# A helical minibinder on the N-terminal face of a nitrate reductase delta chain

## The surface being covered

The target is the nitrate reductase delta chain from Desulfitobacterium, and the binder covers a patch built mostly from its N-terminal region. Greasy side chains and a tryptophan make up much of this surface, and several acidic residues are scattered among them. The binder is a 67-residue minibinder that lies on the patch mainly through its third helix.

Target sequence: MNKKDVFCLLAYLLQYPQADWIDPEELRREAENWEEGDTRSRLNLFVDYLQSAPLNVLQENFVETFDFSKKTTLYLLYPQYGEEPKRVEVLQELIQEYQKAGLLIGQELPDYLPLVLEALSNVAIDRGRIILKPVYAGLQYLHDQLVKMNSPYALLLEVCLSSIHSLFGEIGGVTAT

Starting binder sequence: SLMEEKIEQLREAFESGDQERAKEVVDEVAESKDLSLLEKLKIKRAAKAILASLPEDEQEKFYFLPL

Computed backbone of the complex, before any changes:
């Protein structure tokens, strides 16, 4: 198991819930087979959440958490920069890093957390650190806000942050406010 | 690898507008016993990216797929 594969799984889990081709039982088996104990426990708890409600309720929770609240946006640069021109400059720098890595971006902005996670799963450690540097404060802020609202998505951010620390070490950054 | 083969098959189907072939490949991936969960997720992500690189009217041909 590639340790970076956790980011691929997190990118999938941090998307709008849909009926799709992935069997929910496969998600449970993957969570239960994760070797690192804290990650395994948090992933299992998140799968418990996914099984706790019908799909429409999960969809409503996702939209309420990530689309209706600016404090818990998945666009990691937005809390720090909002609509300022500086955000556009940082987004353009991220696009260049994704292009150097041969990553297809699609239609989402490059600070969208699932896209960042997909990039982390596909790049060497040095490039991952470069990509993380401008967005890391936003990631920490998102986690703090999800904890404050007692969101099950805080579990995924805890896995994300611990996995980043394990693979990339400490990331220098400005404390998010 | 089997993952890379499925991604190439989906690319060809999307680029040629072949809705039936795309559905066939998606079903093969979903039912595969030789692809791991993580491989299936990587195929899904690659498929979404390939489709998103097409003109919007070509993308519409495939919105019936559960990607």
């Amino acid at each position: 198991m590639n340790k970076k594969d956790v980011f691929c799984l997190l990118a999938y889990l941090l998307q709008y819930p849909q009926a799709d081709w992935i069997d929910p039982e496969e998600l449970r088996r993957e969570a239960e087979n994760w070797e690192e104990g804290d990650t395994r426990s948090r992933l299992n708890l998140f799968v418990d959440y996914l099984q706790s409600a019908p799909l429409n309720v999960l969809q409503e929770n996702f939209v309420e958490t990530f689309d209706f609240s600016k404090k818990t946006t998945l666009y990691l640069l937005y809390p720090q920069y909002g609509e300022e021109p500086k955000r556009v400059e940082v987004l353009q720098e991220l696009i260049q890093e994704y292009q150097k890595a041969g990553l297809l971006i699609g239609q989402e902005l490059p600070d969208y957390l699932p896209l960042v996670l997909e990039a982390l799963s596909n790049v060497a450690i040095d490039r991952g650190r470069i990509i993380l540097k401008p967005v890391y404060a936003g990631l920490q802020y998102l986690h703090d806000q999800l904890v404050k609202m007692n969101s099950p998505y805080a579990l995924l951010l805890e896995v994300c942050l611990s996995s980043i620390h394990s693979l990339f070490g400490e990331i220098g950054g400005v404390t998010a406010t | 690898s089997l993952m890379e083969e499925k991604i190439e098959q989906l690319r060809e189907a999307f680029e040629s507008g072949d809705q039936e072939r795309a559905k066939e490949v998606v079903d093969e991936v979903a039912e595969s016993k030789d692809l791991s969960l993580l491989e299936k997720l990587k195929i899904k992500r690659a498929a979404k990216a390939i489709l998103a690189s097409l003109p919007e009217d070509e993308q519409e041909k495939f919105y019936f797929l559960p990607l």

On the target, Cys8, Leu9, Ala11 and Tyr12 lie on one helix and Glu26, Leu27 and Glu30 on another, with Trp21 and Ile22 in the loop between. Asp5 and Glu118 add negative charge. In the starting binder, Leu37, Leu38 and Leu41 supplied nonpolar contacts, Lys40 and Lys42 paired with target Glu26 and Asp5, Lys44 lay against target Trp21, and Arg45 sat by target Glu118. Every structure here, and every verdict on binding, comes from computation; nothing was measured in the laboratory.

## Helix 3 beside Met1, Asp5 and Tyr12

The first mutant carried isoleucine in place of Leu38, a helix 3 residue that rested on target Met1, Asp5 and Glu30. The predicted consequence for binding was an enhancement, and this mutant became the parent. Ile38 kept its contacts with Asp5 and Glu30 but lost the one with Met1, while binder Lys40 now also lay along target Glu26. The two side chains are equally greasy, so the gain probably reflects a better fit of the branched shape, though the contacts alone do not prove it.

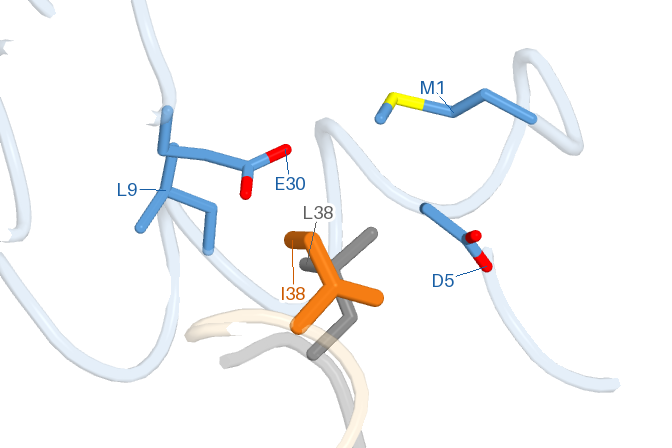
Isoleucine in place of Leu38 on the binder, near target Met1, Asp5, Leu9 and Glu30; the old side chain is gray, the new one orange and the target's residues blue. The close-ups each come from a single predicted structure, whose polar contacts are dashed; some don't hold up in repeat predictions, and the text doesn't count them.

Next came tyrosine in place of Lys44, whose side chain hydrogen-bonded to target Tyr12. With this swap, predicted binding went down, and the parent was kept. Tyr44 found no lasting contact with the target, and Lys40 lost its packing on target Glu26. The likely reason is the missing hydrogen bond, with nothing gained to replace it.

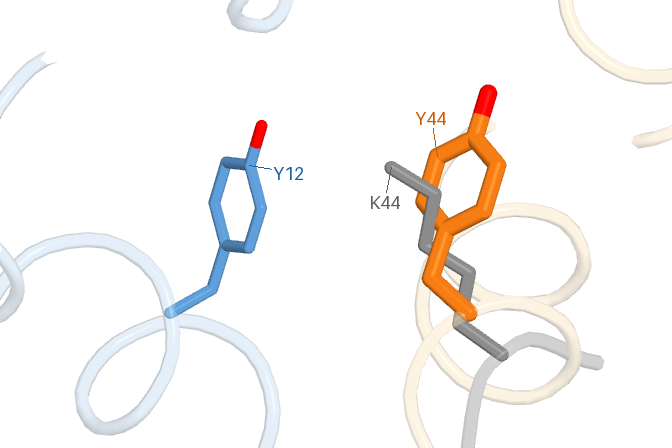
Tyrosine in place of Lys44 on the binder, with target Tyr12.

## Helix 3 beside Ile22, Glu26 and Glu30

Three swaps were then combined: tyrosine in place of Leu37, leucine in place of Lys48 and arginine in place of Ala52. Leu37 packed against target Glu26, Leu27 and Glu30; the other two had no steady contact. With all three, the association was predicted to deteriorate badly, and the parent stood. The model gave no trustworthy placement for the new side chains, so the contacts cannot say which swap did the harm. Only position 37 had an established contact to lose.

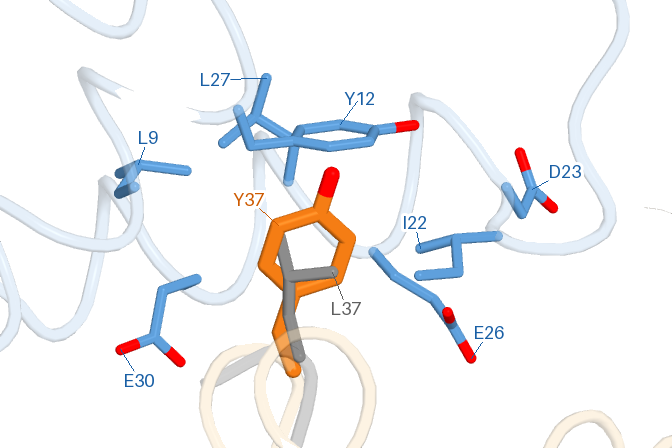
Tyrosine in place of Leu37 on the binder, near target Leu9, Tyr12, Ile22, Asp23, Glu26, Leu27 and Glu30.

Another triple mutant put arginine in place of both Leu35 and Leu37, and threonine in place of Arg45. Leu35 had no steady contact, Leu37 held the same three target residues as before, and Arg45 packed on target Glu118 and formed a salt bridge with it. This variant was predicted to bind the target far less tightly than the parent, which was retained. Again no reliable arrangement emerged. The swaps removed a greasy side chain at 37 and a charge partner for Glu118, either of which may have hurt.

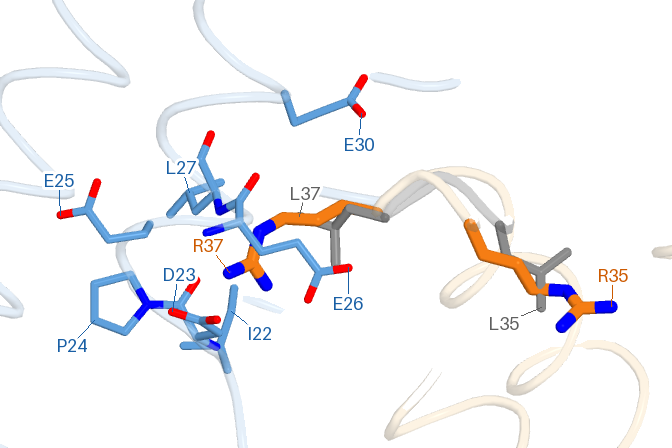
Arginine in place of Leu37 and Leu35 on the binder, laid onto the earlier design's pose, near target Ile22, Asp23, Pro24, Glu25, Glu26, Leu27 and Glu30.

## The middle of helix 3, over Cys8, Leu9 and Tyr12

The next mutant had isoleucine in place of Leu41, tyrosine in place of Lys44 and phenylalanine in place of Arg45. Leu41 had packed on target Leu9 and Tyr12, Lys44 had hydrogen-bonded to Tyr12, and Arg45 had paired with Glu118. The binder with these swaps was predicted to be a stronger hit than the parent, and it took over that role. Ile41 now reached target Cys8, Leu9, Tyr12 and Ile22; Tyr44 lay on Tyr12, Gln15 and Trp21; and Phe45 packed on Ala11, Tyr12, Gln15 and Glu118. Binder Val26 and Val29 also met Trp21, and Leu37 reached Ile22. The broader nonpolar contact probably outweighed the lost salt bridge. Tyr44 had fared poorly by itself, so its neighbors may matter, but the three effects cannot be separated.

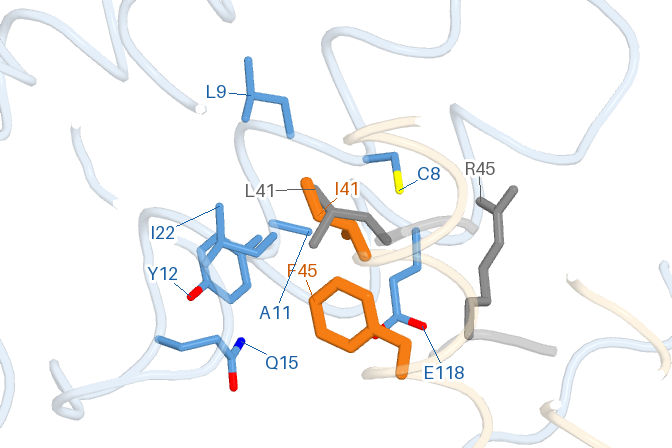
Phenylalanine in place of Arg45 and isoleucine in place of Leu41 on the binder, near target Cys8, Leu9, Ala11, Tyr12, Gln15, Ile22 and Glu118.

Histidine was then placed at two neighboring positions, replacing Leu37, which packed on target Ile22, Glu26, Leu27 and Glu30, and Ile38, which packed on Met1 and Asp5. The double swap was predicted to weaken binding severely, and the parent was unchanged. The new side chains had no dependable position. Histidine is more polar than the residues it replaced, which may suit this largely nonpolar contact poorly, but the two positions were not tested apart.

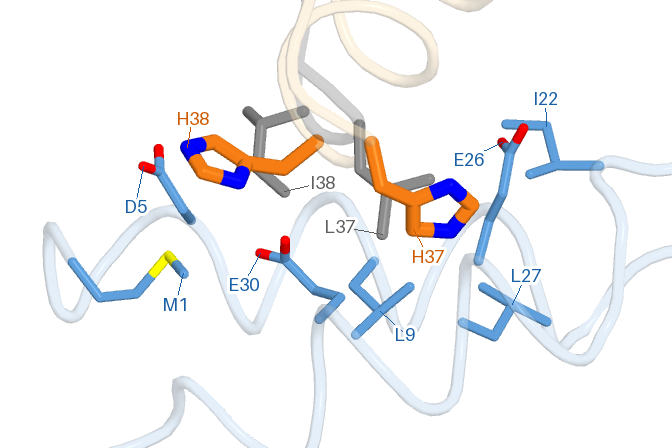
Histidine in place of Leu37 and Ile38 on the binder, near target Met1, Asp5, Leu9, Ile22, Glu26, Leu27 and Glu30.

## Around Trp21 and Tyr12

A mutant with valine in place of Ala30 and arginine in place of Leu67 changed two places near target Trp21. Ala30, on helix 2, made only marginal contact with it, while Leu67, at the chain's end, packed on it. The expected effect on binding was roughly nil, so the parent was kept. Val30 packed on Trp21, whereas Arg67 had just a glancing contact with target Gln18. Elsewhere, Phe45 reached Cys8 and Lys48 hydrogen-bonded to Gln15, but Tyr44 let go of Gln15. One nonpolar contact with Trp21 may simply have been exchanged for another.

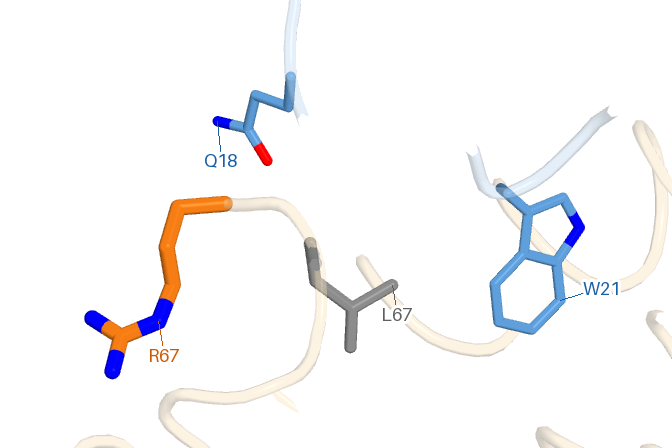
Arginine in place of Leu67 on the binder, near target Gln18 and Trp21.

Glutamine in place of Ile38 was next paired with lysine in place of Tyr44. Ile38 packed on target Met1 and Asp5, and Tyr44 on Tyr12, Gln15 and Trp21. Binding was predicted to go down with the pair, leaving the parent in place. Gln38 kept Asp5 and gained a hydrogen bond to target Glu30, but lost Met1. Lys44 still touched Tyr12 and Trp21, but not Gln15, and Phe45 lost Gln15 too. New hydrogen bonds from Lys48 to Gln15 and from the backbone of Pro66 to Trp21 evidently did not compensate. Reduced nonpolar contact is a plausible cause, though either swap could be responsible.

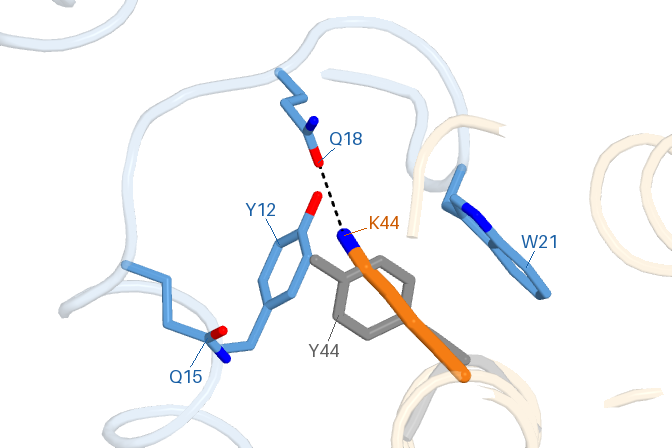
Lysine in place of Tyr44 on the binder, near target Tyr12, Gln15, Gln18 and Trp21.

The following mutant combined threonine in place of Ile41, phenylalanine in place of Tyr44 and asparagine in place of Phe45. Before the change, Ile41 covered target Cys8, Leu9, Tyr12 and Ile22; Tyr44 covered Tyr12, Gln15 and Trp21; and Phe45 covered Ala11, Tyr12, Gln15 and Glu118. The modelled association deteriorated sharply, and the parent held its place. Thr41 and Phe44 each kept only Tyr12. Asn45 hydrogen-bonded to the backbone of Cys8 and to Glu118, and still touched Tyr12. Val26 and Val29 both came away from Trp21. Hydrogen bonds seem a poor exchange for so much lost nonpolar contact, although the swaps cannot be ranked.

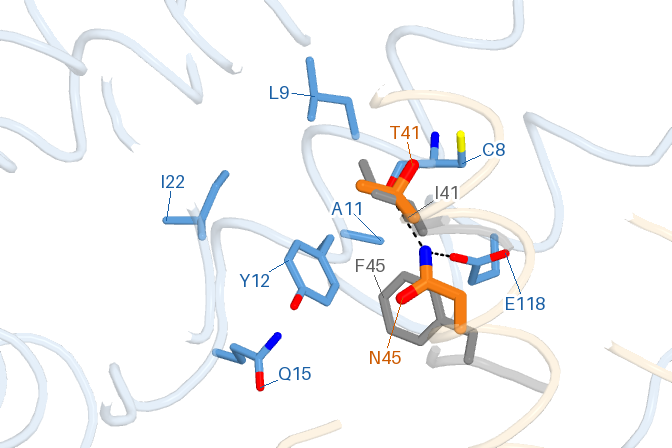
Asparagine in place of Phe45 and threonine in place of Ile41 on the binder, near target Cys8, Leu9, Ala11, Tyr12, Gln15, Ile22 and Glu118.

## From Trp21 across to Glu26 and Glu30

Isoleucine in place of Ala30 was combined with tyrosine in place of Leu37 and isoleucine in place of Lys40. Ala30 hardly met target Trp21, Leu37 packed on Ile22, Glu26, Leu27 and Glu30, and Lys40 formed a salt bridge with Glu26, packed on Ile22 and made a backbone hydrogen bond to Trp21. This variant was predicted to bind much less tightly than the parent, which remained. Ile30 did pack on Trp21, but Tyr37 kept only Ile22 and Glu30, and Ile40 packed on Trp21 and Ile22 without a charge for Glu26. The lost salt bridge and the thinner contact at 37 are both reasonable suspects.

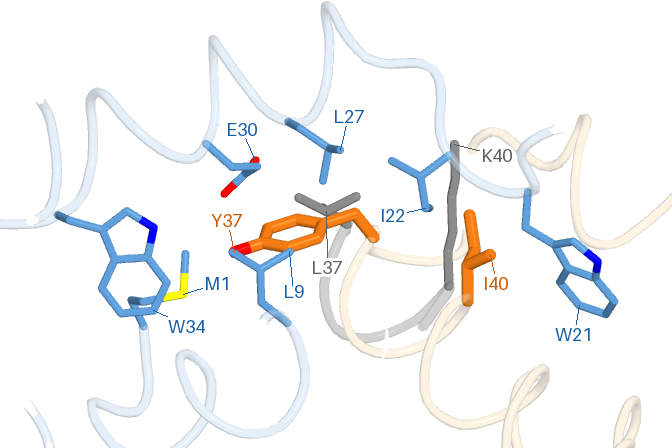
Tyrosine in place of Leu37 and isoleucine in place of Lys40 on the binder, near target Met1, Leu9, Trp21, Ile22, Leu27, Glu30 and Trp34.

A further triple mutant had methionine in place of Ile38, arginine in place of Ile41 and tyrosine in place of Leu67. Ile38 touched target Met1 and Asp5, Ile41 sat over Cys8, Leu9, Tyr12 and Ile22, and Leu67 packed on Trp21. It was predicted to be a far weaker hit than the parent, which carried on. No believable pose came back for the new residues. A charged arginine among the nonpolar neighbors of position 41 is the likeliest problem, but that remains a guess.

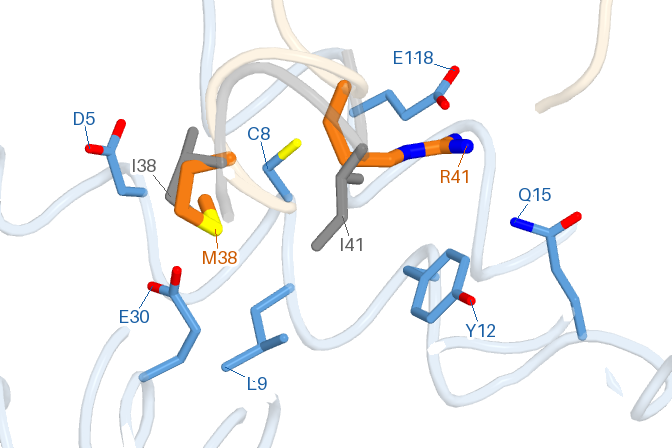
Arginine in place of Ile41 and methionine in place of Ile38 on the binder, near target Asp5, Cys8, Leu9, Tyr12, Gln15, Glu30 and Glu118.

Two swaps near target Trp21 followed: isoleucine in place of Ala30 and valine in place of Ile43. Both original residues made only slight contact with that tryptophan. Together the swaps were predicted to strengthen binding, and the mutant became the new parent. Ile30 and Val43 both packed on Trp21, Phe45 gained Cys8, and the backbone of Pro66 hydrogen-bonded to Trp21. In return, the backbone hydrogen bond from Lys40 and the contact between Tyr44 and Gln15 disappeared. Fuller nonpolar cover of the tryptophan probably helped, with the credit shared.

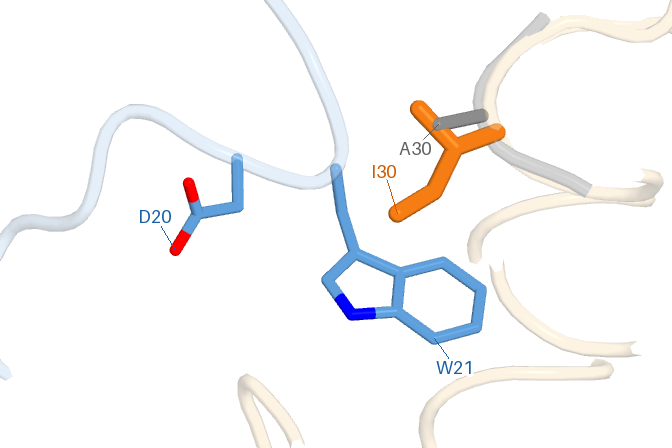
Isoleucine in place of Ala30 on the binder, near target Asp20 and Trp21.

The next mutant had glycine in place of Ile30 and phenylalanine in place of Leu37. Ile30 packed on target Trp21, and Leu37 on Ile22, Glu26, Leu27 and Glu30. The forecast for binding was an impairment, so the parent was kept. Gly30 only grazed Trp21 and Glu26, while Phe37 held all four of its predecessor's contacts. Pro66 lost its contact with Asp20 and its backbone hydrogen bond to Trp21, and Ile41 lost Ile22. Glycine has no side chain to cover the tryptophan, which may explain the drop, but a cost from Phe37 cannot be excluded.

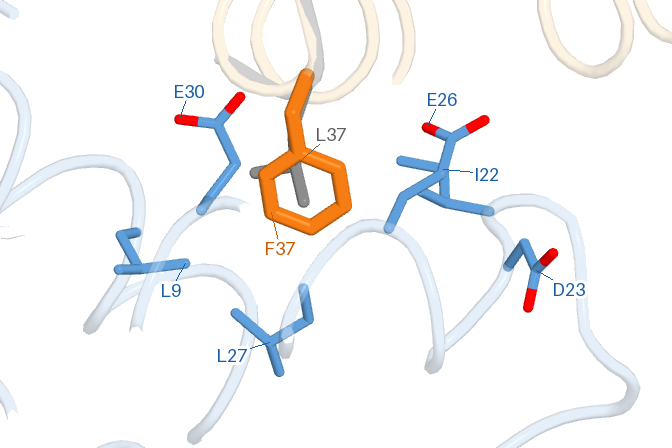
Phenylalanine in place of Leu37 on the binder, near target Leu9, Ile22, Asp23, Glu26, Leu27 and Glu30.

## Position 45, between Cys8 and Glu118

Valine in place of Phe45 was a single swap. The phenylalanine packed on target Cys8, Ala11, Tyr12, Gln15 and Glu118. Predicted binding went down by a large step, and the parent stayed. Val45 touched only Cys8 and Glu118; new contacts from Lys48 to Gln15 and from Ser53 to Leu104 did not make up the difference. The smaller side chain probably leaves too much of the surface uncovered.

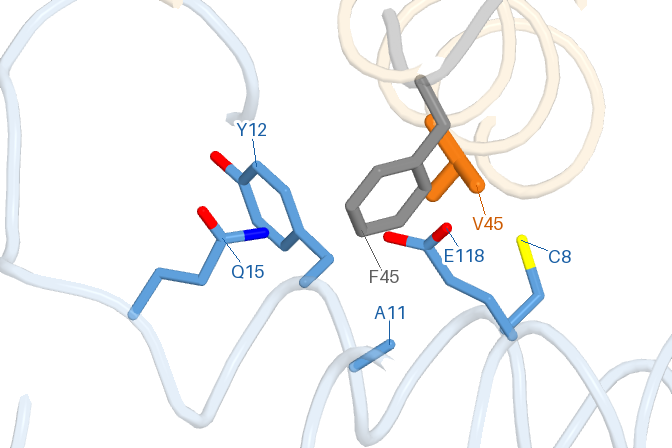
Valine in place of Phe45 on the binder, near target Cys8, Ala11, Tyr12, Gln15 and Glu118.

Isoleucine in place of Phe45 tested a somewhat larger aliphatic side chain against the same five target contacts. The association again seemed, by prediction, to deteriorate, though less drastically than with valine, and the parent was retained. Ile45 also kept just Cys8 and Glu118, while Lys42 gained Cys8. Size may account for the difference from valine, and the lost contacts with Ala11, Tyr12 and Gln15 for the shortfall against phenylalanine.

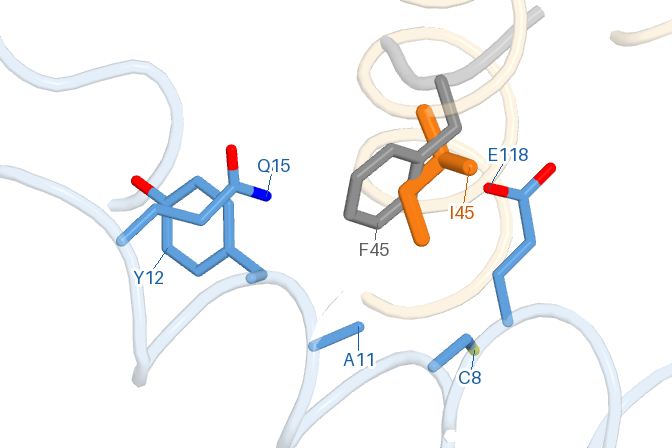
Isoleucine in place of Phe45 on the binder, near target Cys8, Ala11, Tyr12, Gln15 and Glu118.

Tyrosine in place of Phe45 was combined with leucine in place of Ala49, which packed on target Leu104. This double mutant was predicted to bind far less tightly than the parent, which was left unchanged. Tyr45 hydrogen-bonded to Gln15 and to the backbone of Ala11 and Tyr12, and still packed on Ala11, Tyr12 and Glu118, but it lost Cys8. Leu49 kept Leu104, and Pro66 lost Asp20. These contacts do not explain so large a drop, nor do they show which swap caused it.

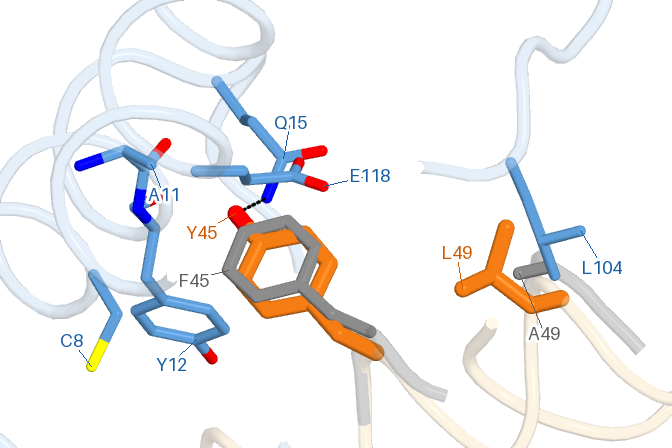
Tyrosine in place of Phe45 and leucine in place of Ala49 on the binder, near target Cys8, Ala11, Tyr12, Gln15, Leu104 and Glu118.

The best design overall was therefore the mutant with Ile30 and Val43, which also carried Ile38, Ile41, Tyr44 and Phe45 from earlier rounds. It was predicted to bind far better than the starting binder.

Final binder sequence: SLMEEKIEQLREAFESGDQERAKEVVDEVIESKDLSLIEKIKVYFAAKAILASLPEDEQEKFYFLPL

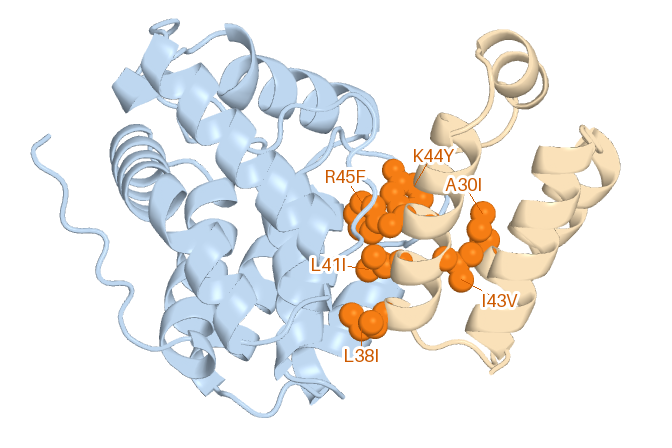
The whole final complex, with the target in pale blue, the binder in pale orange and the side chains that differ from the start shown as orange spheres.

## What this target wants from a binder

The predictions favor a helix with a nonpolar face over target Cys8, Leu9, Tyr12 and Ile22, edged with lysines for the acidic residues. Position 45 gives the clearest lesson: phenylalanine did better than valine or isoleucine in single swaps, so a large aromatic side chain is favored there. Tyrosine looked poor too, but only alongside a change at 49.

Isoleucine is favored at 38, where it beat leucine by itself; histidine, glutamine and methionine all appeared in weaker combinations. Leucine remains the safest choice at 37, since tyrosine, arginine, histidine and phenylalanine each came with a predicted loss, though never alone. Isoleucine at 41 arrived in a successful set, and threonine and arginine there in unsuccessful ones. Tyrosine at 44 seems to depend on its neighbors: it was unhelpful by itself, yet part of a set that improved the design.

Target Trp21 appears to want nonpolar cover from positions 30 and 43, where isoleucine and valine succeeded together. Lys40 and Lys42 offer positive charge to target Glu26 and Asp5; removing the first coincided with a large loss, while the second was never tested. What to avoid, on this evidence, is trading broad nonpolar contact at the center for polar or charged groups, even when these form new hydrogen bonds.